The target is a bacterial ParE-like toxin domain-containing protein: MNYRLRSYTLPSFWDAYRRLPERVKQQARESYEYFLSDPRHPSLDFKRVGQRRPVYSVRVNIDYRALGVLDSGEIVWFWIGPHDEYDRLLRRN

The starting binder is an antibody Fv: VH: QVQLQESGPGLVKPSQTLSLTCSFSGFSLSTREYAVGWIRQPSGKGLEWLAHIDYDDDTDYNPSLKSRLTISKDTSKNQVSLKITSVTAADTAVYFCARDHKYLSIIDSWGQGTLVTVSS VL: DIQMTQSTSSLSASVGDRVTITCRASQSIRNDLNWYQQKPGKAVKLLIYWASKLQSGVPSRFSGSGSGTDYTLTISSLQQEDFATYFCQQNYDLPLTFGQGTKLEIK

Predicted starting complex, target first:
Amino acid sequence: MNYRLRSYTLPSFWDAYRRLPERVKQQARESYEYFLSDPRHPSLDFKRVGQRRPVYSVRVNIDYRALGVLDSGEIVWFWIGPHDEYDRLLRRN
Amino acid sequence: QVQLQESGPGLVKPSQTLSLTCSFSGFSLSTREYAVGWIRQPSGKGLEWLAHIDYDDDTDYNPSLKSRLTISKDTSKNQVSLKITSVTAADTAVYFCARDHKYLSIIDSWGQGTLVTVSS
Amino acid sequence: DIQMTQSTSSLSASVGDRVTITCRASQSIRNDLNWYQQKPGKAVKLLIYWASKLQSGVPSRFSGSGSGTDYTLTISSLQQEDFATYFCQQNYDLPLTFGQGTKLEIK
């Protein structure tokens, strides 16, 4: 895994981000700063969670996660949200 | 902004192959996000999902129709095509193409539909 | 296959009414349910995804609720443009399946 991955966001990520509580938006920005510096930072828990596709998660806080797909050495963030939506997305990925 | 438009033959004789084309704009299947699929609606009846194909050529077919369906894409032309072999009167329907988000699995944009009638 | 049932095929209402449309799945679908609006000759429109999330550009008078097998679409104050057919759709398992639709007509 490259320590400094290129990172892109899809429109679907921002649609989900806008629905977050303001406190969680701030925590998401902090998690992103950690990710840019070192994707292996312990607070991120950056790991593959997709069985069929190379979908990865990071932890924003105890209740919130972000999801991205690893494609051609780049991470493409498509969603952020609460754990119940996260479980739904993992089922299909 | 996002637009999908179906085109097809209008009338097809029984036992022939029905060919449909979806032309779309405002997005591309060269990006890592979308799939395009087909849904049909017989007159006065419910919607039936048929197939989809994503940017990565992953395909899924409705099992009840799988032996008769072929979905394909031409990314450079922003087109997705569906073929249905050995058609009967039961295949008479309005055919829609629609955009699906590959990872969220949400059908978020539809075309207006095109009527195909199977008749002698 | 997961069957989706909309027990009411047609519903009459007046402008300003609160309208509730129901949808039942043959098994639990864990809120992986979408609602669509269909008008003749027009593109089908996504209203609600994941049971309760309002699609961008959809008026706030539309809302969705439910869990497990039982789901509802509510229009809090019916407008003239809301007379249409409404379909639920499960996205839990393939093949994707739809309810038969509920046609909302002018009383």
């Amino acid at each position: 895994m490259n320590y400094r991955l290129r990172s892109y966001t899809l429109p679907s990520f921002w649609d989900a981000y806008r629905r977050l509580p303001e406190r969680v938006k701030q925590q998401a920005r902090e998690s992103y700063e950690y990710f840019l510096s070192d994707p292996r930072h312990p607070s991120l828990d950056f790991k593959r969670v997709g069985q069929r596709r190379p979908v990865y998660s990071v932890r924003v806080n105890i209740d919130y996660r972000a999801l991205g797909v690893l494609d051609s050495g780049e991470i493409v963030w498509f969603w952020i949200g609460p754990h119940d939506e996260y479980d739904r997305l993992l089922r299909r990925n | 902004q996002v637009q999908l438009q179906e085109s097809g033959p209008g009338l097809v004789k029984p036992s022939q192959t029905l060919s449909l084309t979806c032309s779309f704009s405002g997005f591309s299947l060269s990006t890592r996000e979308y799939a395009v699929g087909w849904i049909r609606q017989p007159s006065g009846k419910g919607l039936e999902w048929l197939a989809h194909i994503d940017y990565d050529d992953d395909t899924d077919y409705n099992p009840s129709l799988k032996s008769r369906l072929t979905i394909s894409k031409d990314t450079s032309k922003n087109q997705v095509s569906l073929k249905i072999t050995s058609v009967t009167a039961a295949d008479t329907a309005v055919y829609f193409c629609a955009r699906d988000h590959k990872y969220l699995s949400i059908i978020d944009s539809w075309g207006q539909g095109t009527l195909v009638t199977v008749s002698s | 296959d997961i069957q989706m049932t909309q027990s009411t095929s047609s519903l009459s209402a007046s402008v300003g009414d609160r309208v509730t449309i129901t949808c039942r799945a043959s098994q639990s679908i864990r809120n992986d349910l979408n609602w669509y609006q269909q008008k003749p000759g027009k593109a089908v429109k996504l209203l609600i995804y994941w049971a309760s999330k309002l699609q961008s550009g959809v008026p706030s008078r539309f809302s969705g609720s439910g869990s497990g097998t039982d789901y509802t679409l509510t229009i809090s104050s019916l407008q003239q443009e809301d007379f249409a057919t409404y379909f639920c759709q499960q996205n839990y398992d393939l093949p994707l399946t739809f309810g038969q639709g509920t046609k909302l007509e002018i009383k």

Binder residues are labelled heavy or light and numbered sequentially along each chain. All structures and binding outcomes here come from computation, not measurement.

The site on the target combines hydrophobic residues, including Leu10, Val69, Phe78, Trp79 and Leu89, with many charged ones. Arg53 lies in a loop, Asp71 and Glu74 in strands, and Glu85, Arg88, Arg91 and Arg92 along a helix. The starting binder is the first working design, and each trial modifies, and is compared with, the working design of the moment.

Trial 1 changes heavy Leu104 to Trp and light Asp32 to Tyr, and the predicted effect on binding is very unfavorable. The leucine, in CDR-H3, rests against target Trp79 and Leu89, and the aspartate, in CDR-L1, against target Arg88. The variant cannot be placed reliably on the target. Either larger side chain could crowd the interface.

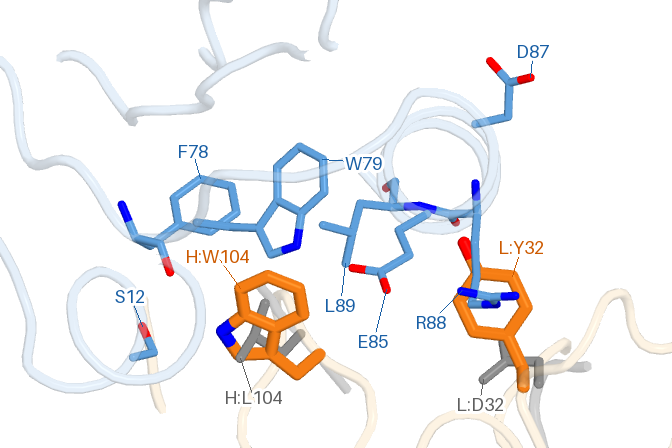
Heavy Leu104 to Trp and light Asp32 to Tyr are overlaid on the earlier pose, with old side chains gray, new ones orange, and target residues including Trp79, Arg88 and Leu89 blue. Throughout, dashed lines are the polar contacts of just the one model drawn; the text counts only contacts that most of the models share.

Trial 2 carries light Arg30 to Lys, Asn31 to Gly and Asn91 to Asp, and is predicted to outperform the working design. In CDR-L1, light Lys30 lies against target Arg91, whereas the arginine only grazed target Arg88, as position 31 still does. In CDR-L3, light Asp91 keeps a backbone hydrogen bond to target Arg92 but loses the asparagine's side-chain bond. Light Asp32 gains a salt bridge to target Arg88, and light Lys53 settles against target Glu85. A better fit and added negative charge may suit this arginine-rich helix. All three substitutions are kept.

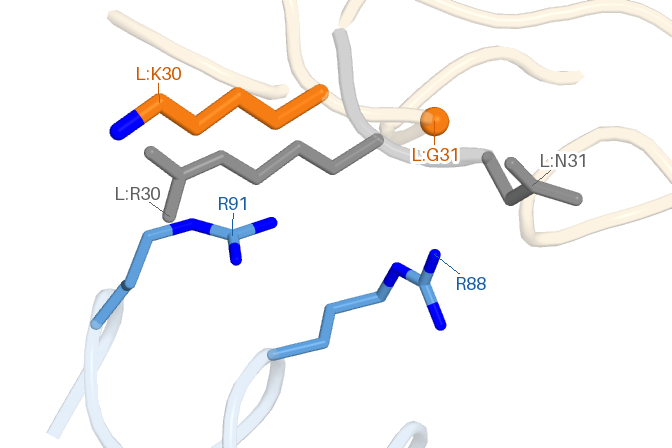
Light Arg30 to Lys and Asn31 to Gly appear with target Arg88 and Arg91.

With heavy Tyr103 to Met and light Trp50 to Glu, in trial 3, the binder is expected to bind far less avidly. The CDR-H3 tyrosine contacts target Arg53, Val69 and Phe78, and the CDR-L2 tryptophan covers target Glu85, Arg88 and Leu89. No dependable binding mode emerges for the variant. The loss of either broad aromatic surface could be responsible.

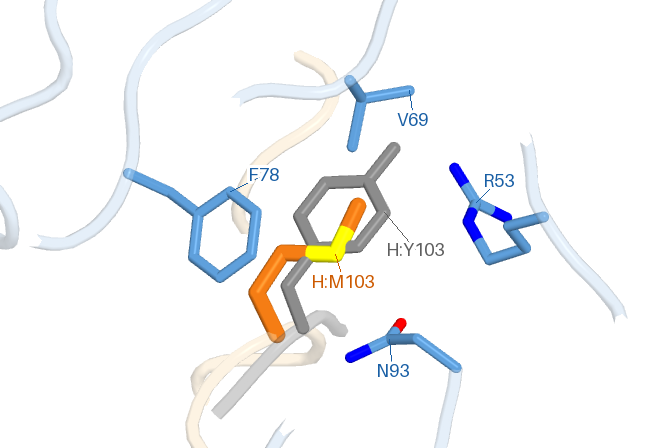
Heavy Tyr103 to Met appears with target Arg53, Val69 and Phe78.

Once trial 4 introduces heavy Tyr103 to Val, light Gly31 to Ser and light Asp91 to Asn, predicted affinity is much lower. The variant's position on the target is uncertain. Valine is hydrophobic but probably too short to span the tyrosine's partners, and the light-chain substitutions may add to the loss.

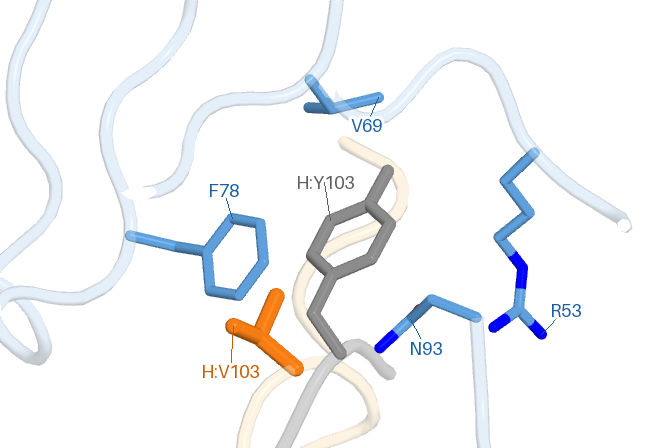
Heavy Tyr103 to Val is overlaid on the earlier pose, beside target Arg53, Val69 and Phe78.

Applied in trial 5, heavy Tyr103 to Lys and light Gly31 to Ser strongly disfavor modelled binding. Again there is no trustworthy structure. Lysine would replace a ring with a positive charge beside target Arg53 and hydrophobic Val69 and Phe78, a plausible mismatch, though the serine is not tested alone.

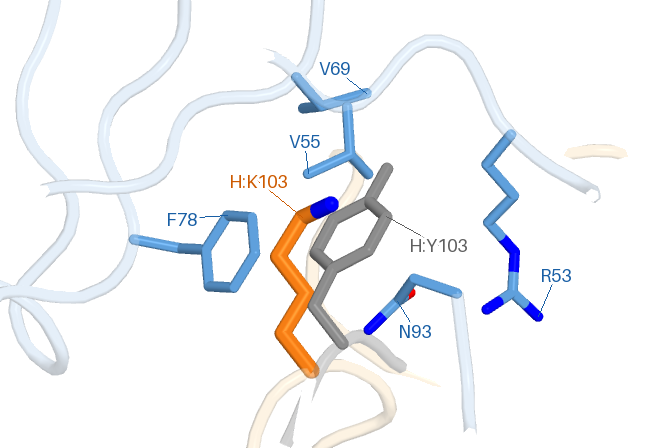
Heavy Tyr103 to Lys is overlaid on the earlier pose, beside target Arg53, Val55, Val69 and Phe78.

When trial 6 changes heavy Arg32 to Ser, Tyr55 to Asn and Asp58 to Ile, predicted binding stays about the same. The CDR-H1 arginine forms salt bridges with target Asp71 and Glu74, while serine makes no lasting contact. The other two positions, in CDR-H2, are marginal before and after. Heavy Asp54 gains a salt bridge to target Arg53, which may compensate, or the arginine's bridges may simply be worth little. The working design is unchanged.

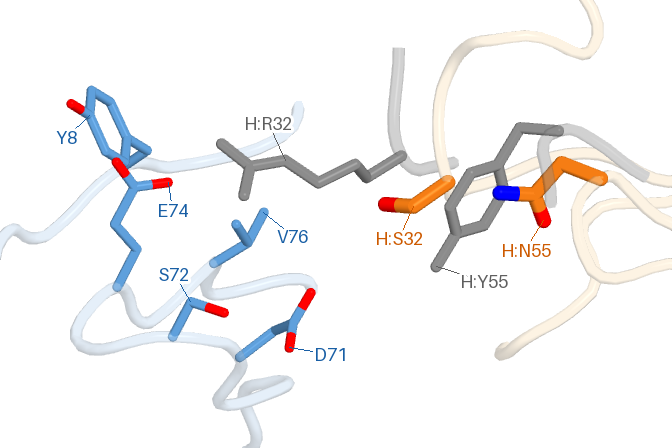
Heavy Arg32 to Ser and Tyr55 to Asn appear with target Asp71, Glu74 and Val76.

Trial 7 evaluates heavy Arg32 to Glu and light Tyr49 to Asp, and the prediction is unfavorable. The glutamate puts a negative charge near target Asp71, where the arginine was attracted. The framework tyrosine's hydrogen bond to target Arg19 disappears, and light Lys53 now sits near that like-charged arginine. Repulsion at either place could explain the decline.

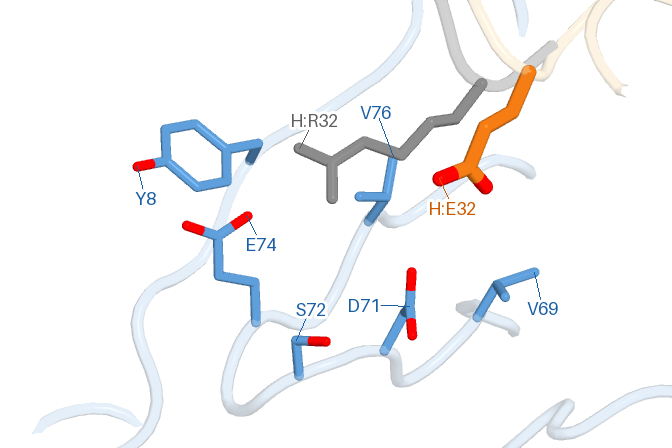
Heavy Arg32 to Glu appears with target Asp71, Glu74 and Val76.

Carrying heavy Ala35 to Ile, heavy Tyr55 to His and light Gly31 to Asn, the binder of trial 8 roughly matches the working design in predicted binding. Heavy position 35, in CDR-H1, stays out of contact, the histidine loses a faint touch on target Asp71, and light position 31 still only brushes target Arg88. Such peripheral changes seem to matter little, and none is kept.

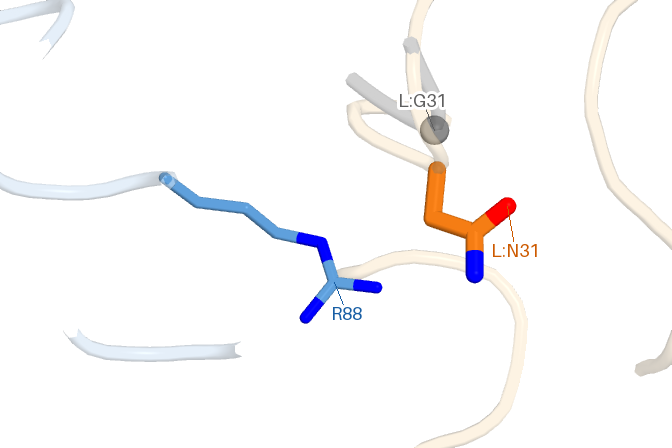
Light Gly31 to Asn appears with target Arg88.

With heavy Tyr55 to Arg and Lys102 to Phe, in trial 9, the binder is expected to bind less avidly. The new arginine forms a salt bridge with target Asp71. In CDR-H3, the phenylalanine keeps the lysine's contact with target Arg53 without its like charge. Both changes look helpful, so the contacts do not explain the result.

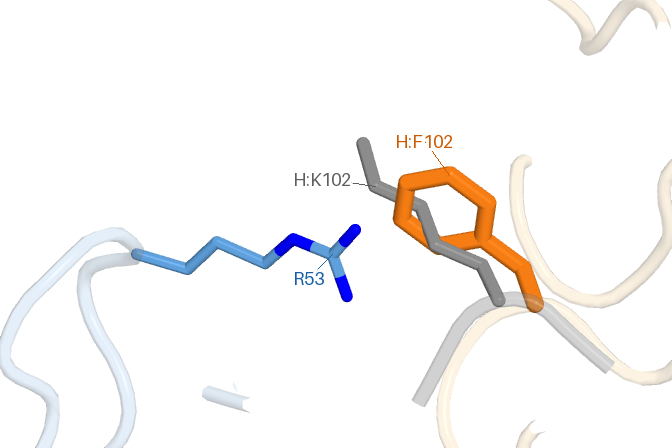
Heavy Lys102 to Phe appears with target Arg53.

Once trial 10 introduces heavy Tyr103 to Val and light Tyr92 to Ser, computed affinity falls sharply. No well-defined complex results. Light Tyr92, in CDR-L3, only skims target Arg91 and Arg92, so suspicion falls mainly on the loss of the closely packed heavy Tyr103.

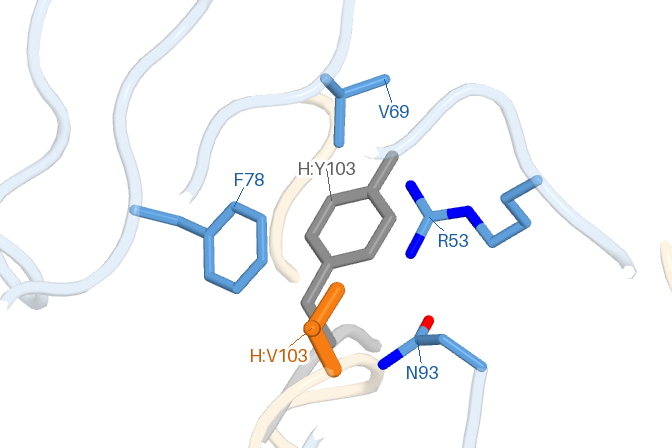
Heavy Tyr103 to Val appears with target Arg53, Val69, Phe78 and Asn93.

Applied in trial 11, heavy Glu33 to Gly and light Asp93 to Asn are predicted to favor binding. The CDR-H1 glutamate contacts target Leu10 and hydrogen-bonds to target Ser12, while glycine hardly reaches Leu10. Light position 93 has no lasting contact either way. Elsewhere, some packing against target Arg53 and Arg88 is lost, but heavy Tyr103 now meets Leu10 and light Tyr92 gains a backbone hydrogen bond to target Arg92. Removing the glutamate may give the heavy-chain tyrosine room to settle. Both substitutions are kept.

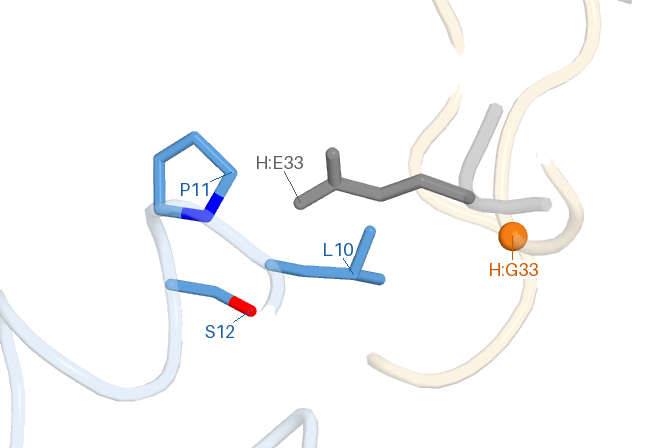
Heavy Glu33 to Gly appears with target Leu10, Pro11 and Ser12.

When trial 12 changes heavy His101 to Ser and light Trp50 to Lys, binding is expected to weaken greatly. The CDR-H3 histidine touches and hydrogen-bonds to target Ser12, and the tryptophan lies along the target helix. The variant finds no convincing placement. Serine may fall short of Ser12, and lysine would bring positive charge toward target Arg88 while covering less of Leu89.

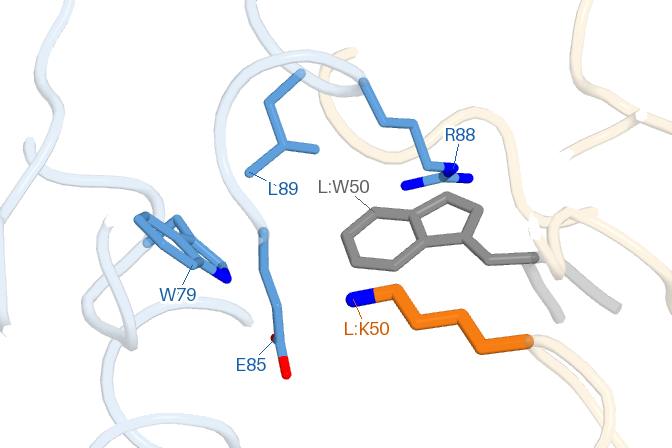
Light Trp50 to Lys appears with target Trp79, Glu85, Arg88 and Leu89.

Trial 13 evaluates heavy Lys102 to Asn and light Tyr92 to Phe, and the prediction is neutral. The asparagine removes a like charge near target Arg53 and gains a backbone hydrogen bond to it. The phenylalanine preserves the backbone bond to target Arg92, which needs no hydroxyl. Relieving the repulsion apparently achieves little here, and neither substitution is kept.

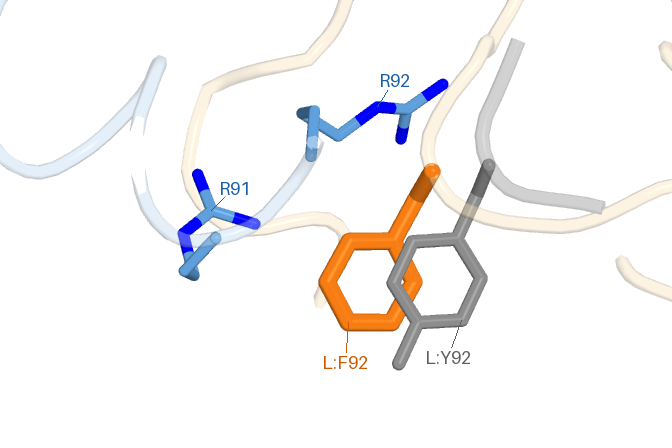
Light Tyr92 to Phe appears with target Arg91 and Arg92.

Trial 14 carries heavy Lys102 to Ile and Ser105 to Tyr, and outperforms the working design in modelled binding. The isoleucine makes a backbone hydrogen bond to target Arg53. Further along CDR-H3, the serine only hydrogen-bonded to target Arg92, whereas the tyrosine lies against that arginine, bonds to its backbone and also bonds to Arg53. Light Asp32 closes in on Arg92, although light Tyr92 loses its bond there and heavy Arg32 loses its bridge to target Asp71. Since asparagine at heavy 102 made a similar contact without evident benefit, the tyrosine is the likelier contributor, but it is not tested alone. Both substitutions are kept.

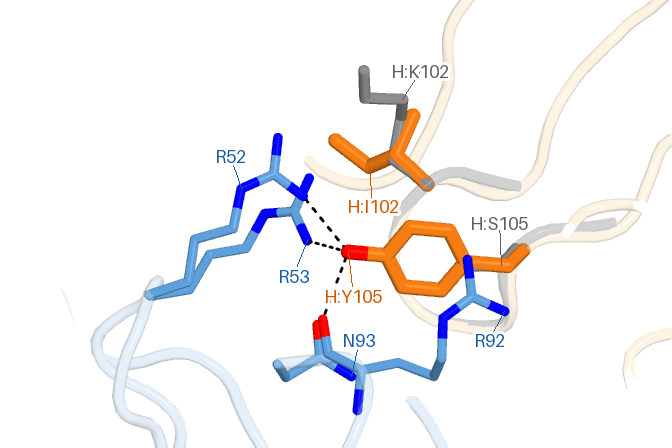
Heavy Lys102 to Ile and Ser105 to Tyr appear with target Arg53, Arg92 and Asn93.

With heavy Tyr103 to Trp and Tyr105 to Pro, in trial 15, the binder is expected to bind less avidly. Tryptophan retains the contacts of heavy Tyr103 and adds target Val76. Proline still touches target Arg92 but lacks the tyrosine's hydrogen bonds. Heavy Ile102 also loses its bond to target Arg53, and heavy Leu104 its contact with target Leu89, suggesting that the rigid proline or the larger ring shifts the loop.

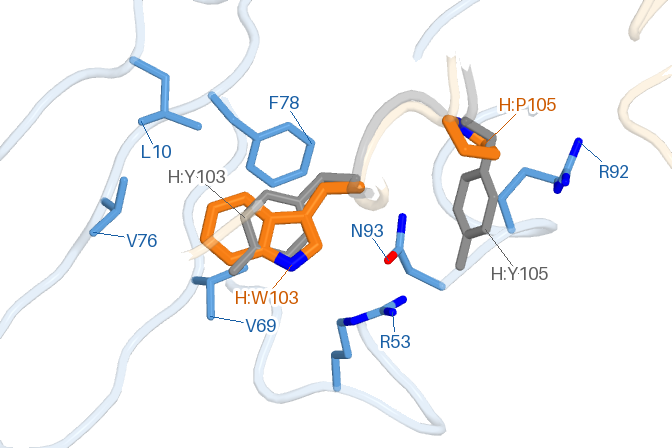
Heavy Tyr103 to Trp and Tyr105 to Pro appear with target Arg53, Val76, Phe78 and Arg92.

Once trial 16 introduces heavy Arg32 to Phe and light Asp32 to Ala, predicted affinity is far lower. The phenylalanine trades polar bonds to target Glu74 for packing against target Val69, Asp71 and Val76. The alanine gives up salt bridges to target Arg88, Arg91 and Arg92. Because the heavy-chain arginine seemed dispensable in trial 6, the missing aspartate is the stronger suspect, though CDR-H3 also loses some contacts.

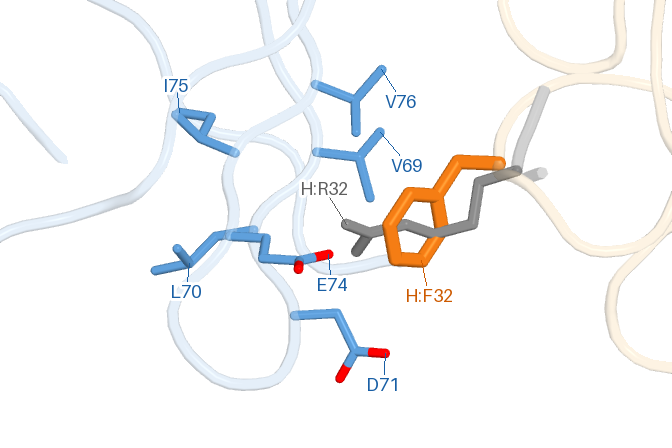
Heavy Arg32 to Phe appears with target Val69, Asp71, Glu74 and Val76.

Applied in trial 17, heavy Arg32 to Tyr and Tyr103 to Arg strongly disfavor computed binding. The new tyrosine leaves target Glu74 for Val69 and Val76. The new arginine keeps much of the old ring's packing and adds a hydrogen bond to target Asn93, but loses target Leu10 and brings a like charge to target Arg53. Heavy Ile102 and Tyr105 both lose their bonds to Arg53, consistent with repulsion.

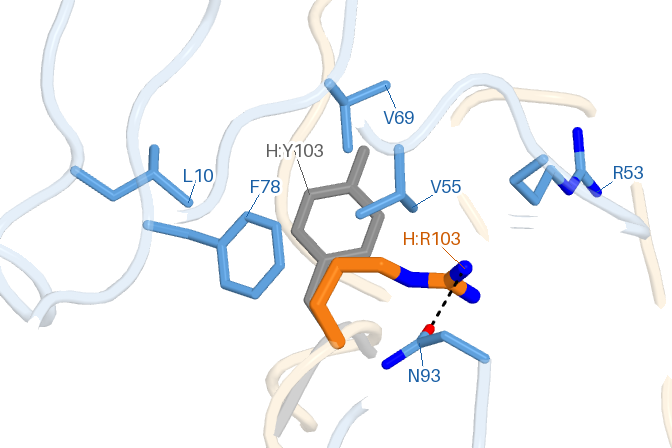
Heavy Tyr103 to Arg appears with target Leu10, Arg53, Phe78 and Asn93.

When trial 18 changes heavy Gly33 to Ala and Tyr105 to Ser, binding is predicted to weaken. Serine still engages target Arg92 but makes no bond to target Arg53. Alanine, like glycine, only grazes target Leu10, yet heavy Tyr103 loses its contact there. This fits the readings of trials 11 and 14 without separating the two effects.

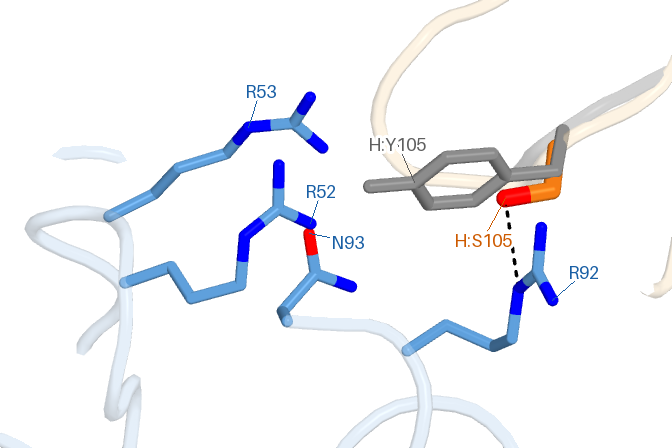
Heavy Tyr105 to Ser appears with target Arg53, Arg92 and Asn93.

The best design is that of trial 14, predicted to bind far better than the start. It combines heavy Glu33 to Gly, Lys102 to Ile and Ser105 to Tyr with light Arg30 to Lys, Asn31 to Gly, Asn91 to Asp and Asp93 to Asn.

Its sequence is: VH: QVQLQESGPGLVKPSQTLSLTCSFSGFSLSTRGYAVGWIRQPSGKGLEWLAHIDYDDDTDYNPSLKSRLTISKDTSKNQVSLKITSVTAADTAVYFCARDHIYLYIIDSWGQGTLVTVSS VL: DIQMTQSTSSLSASVGDRVTITCRASQSIKGDLNWYQQKPGKAVKLLIYWASKLQSGVPSRFSGSGSGTDYTLTISSLQQEDFATYFCQQDYNLPLTFGQGTKLEIK

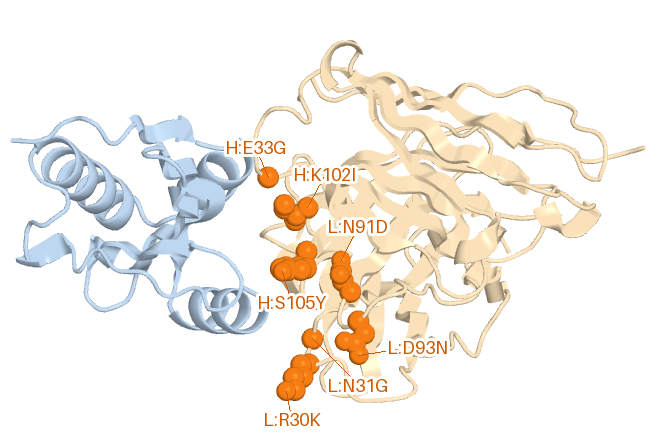
The final complex shows the target in pale blue, the binder in pale orange, and side chains that differ from the start as orange spheres.

Although every substitution is tested in company, the predictions favor a recognizable interface. In CDR-H3, they favor a neutral aromatic ring at heavy 103 against target Leu10, Arg53, Val69 and Phe78, leucine at heavy 104 against target Phe78, Trp79 and Leu89, and tyrosine at heavy 105 linking target Arg53 and Arg92. Heavy His101 pairs with target Ser12, and glycine at heavy 33 may leave useful room. Along the target helix, they favor the broad ring of light Trp50 and acidic side chains at light 32 and 91 to meet the arginines. Heavy 35, 55 and 58 appear more tolerant. The predictions count against designs that shrink heavy 103 or make it positive, put a charge at light 50, remove the acid at light 32, or set an acid beside target Asp71.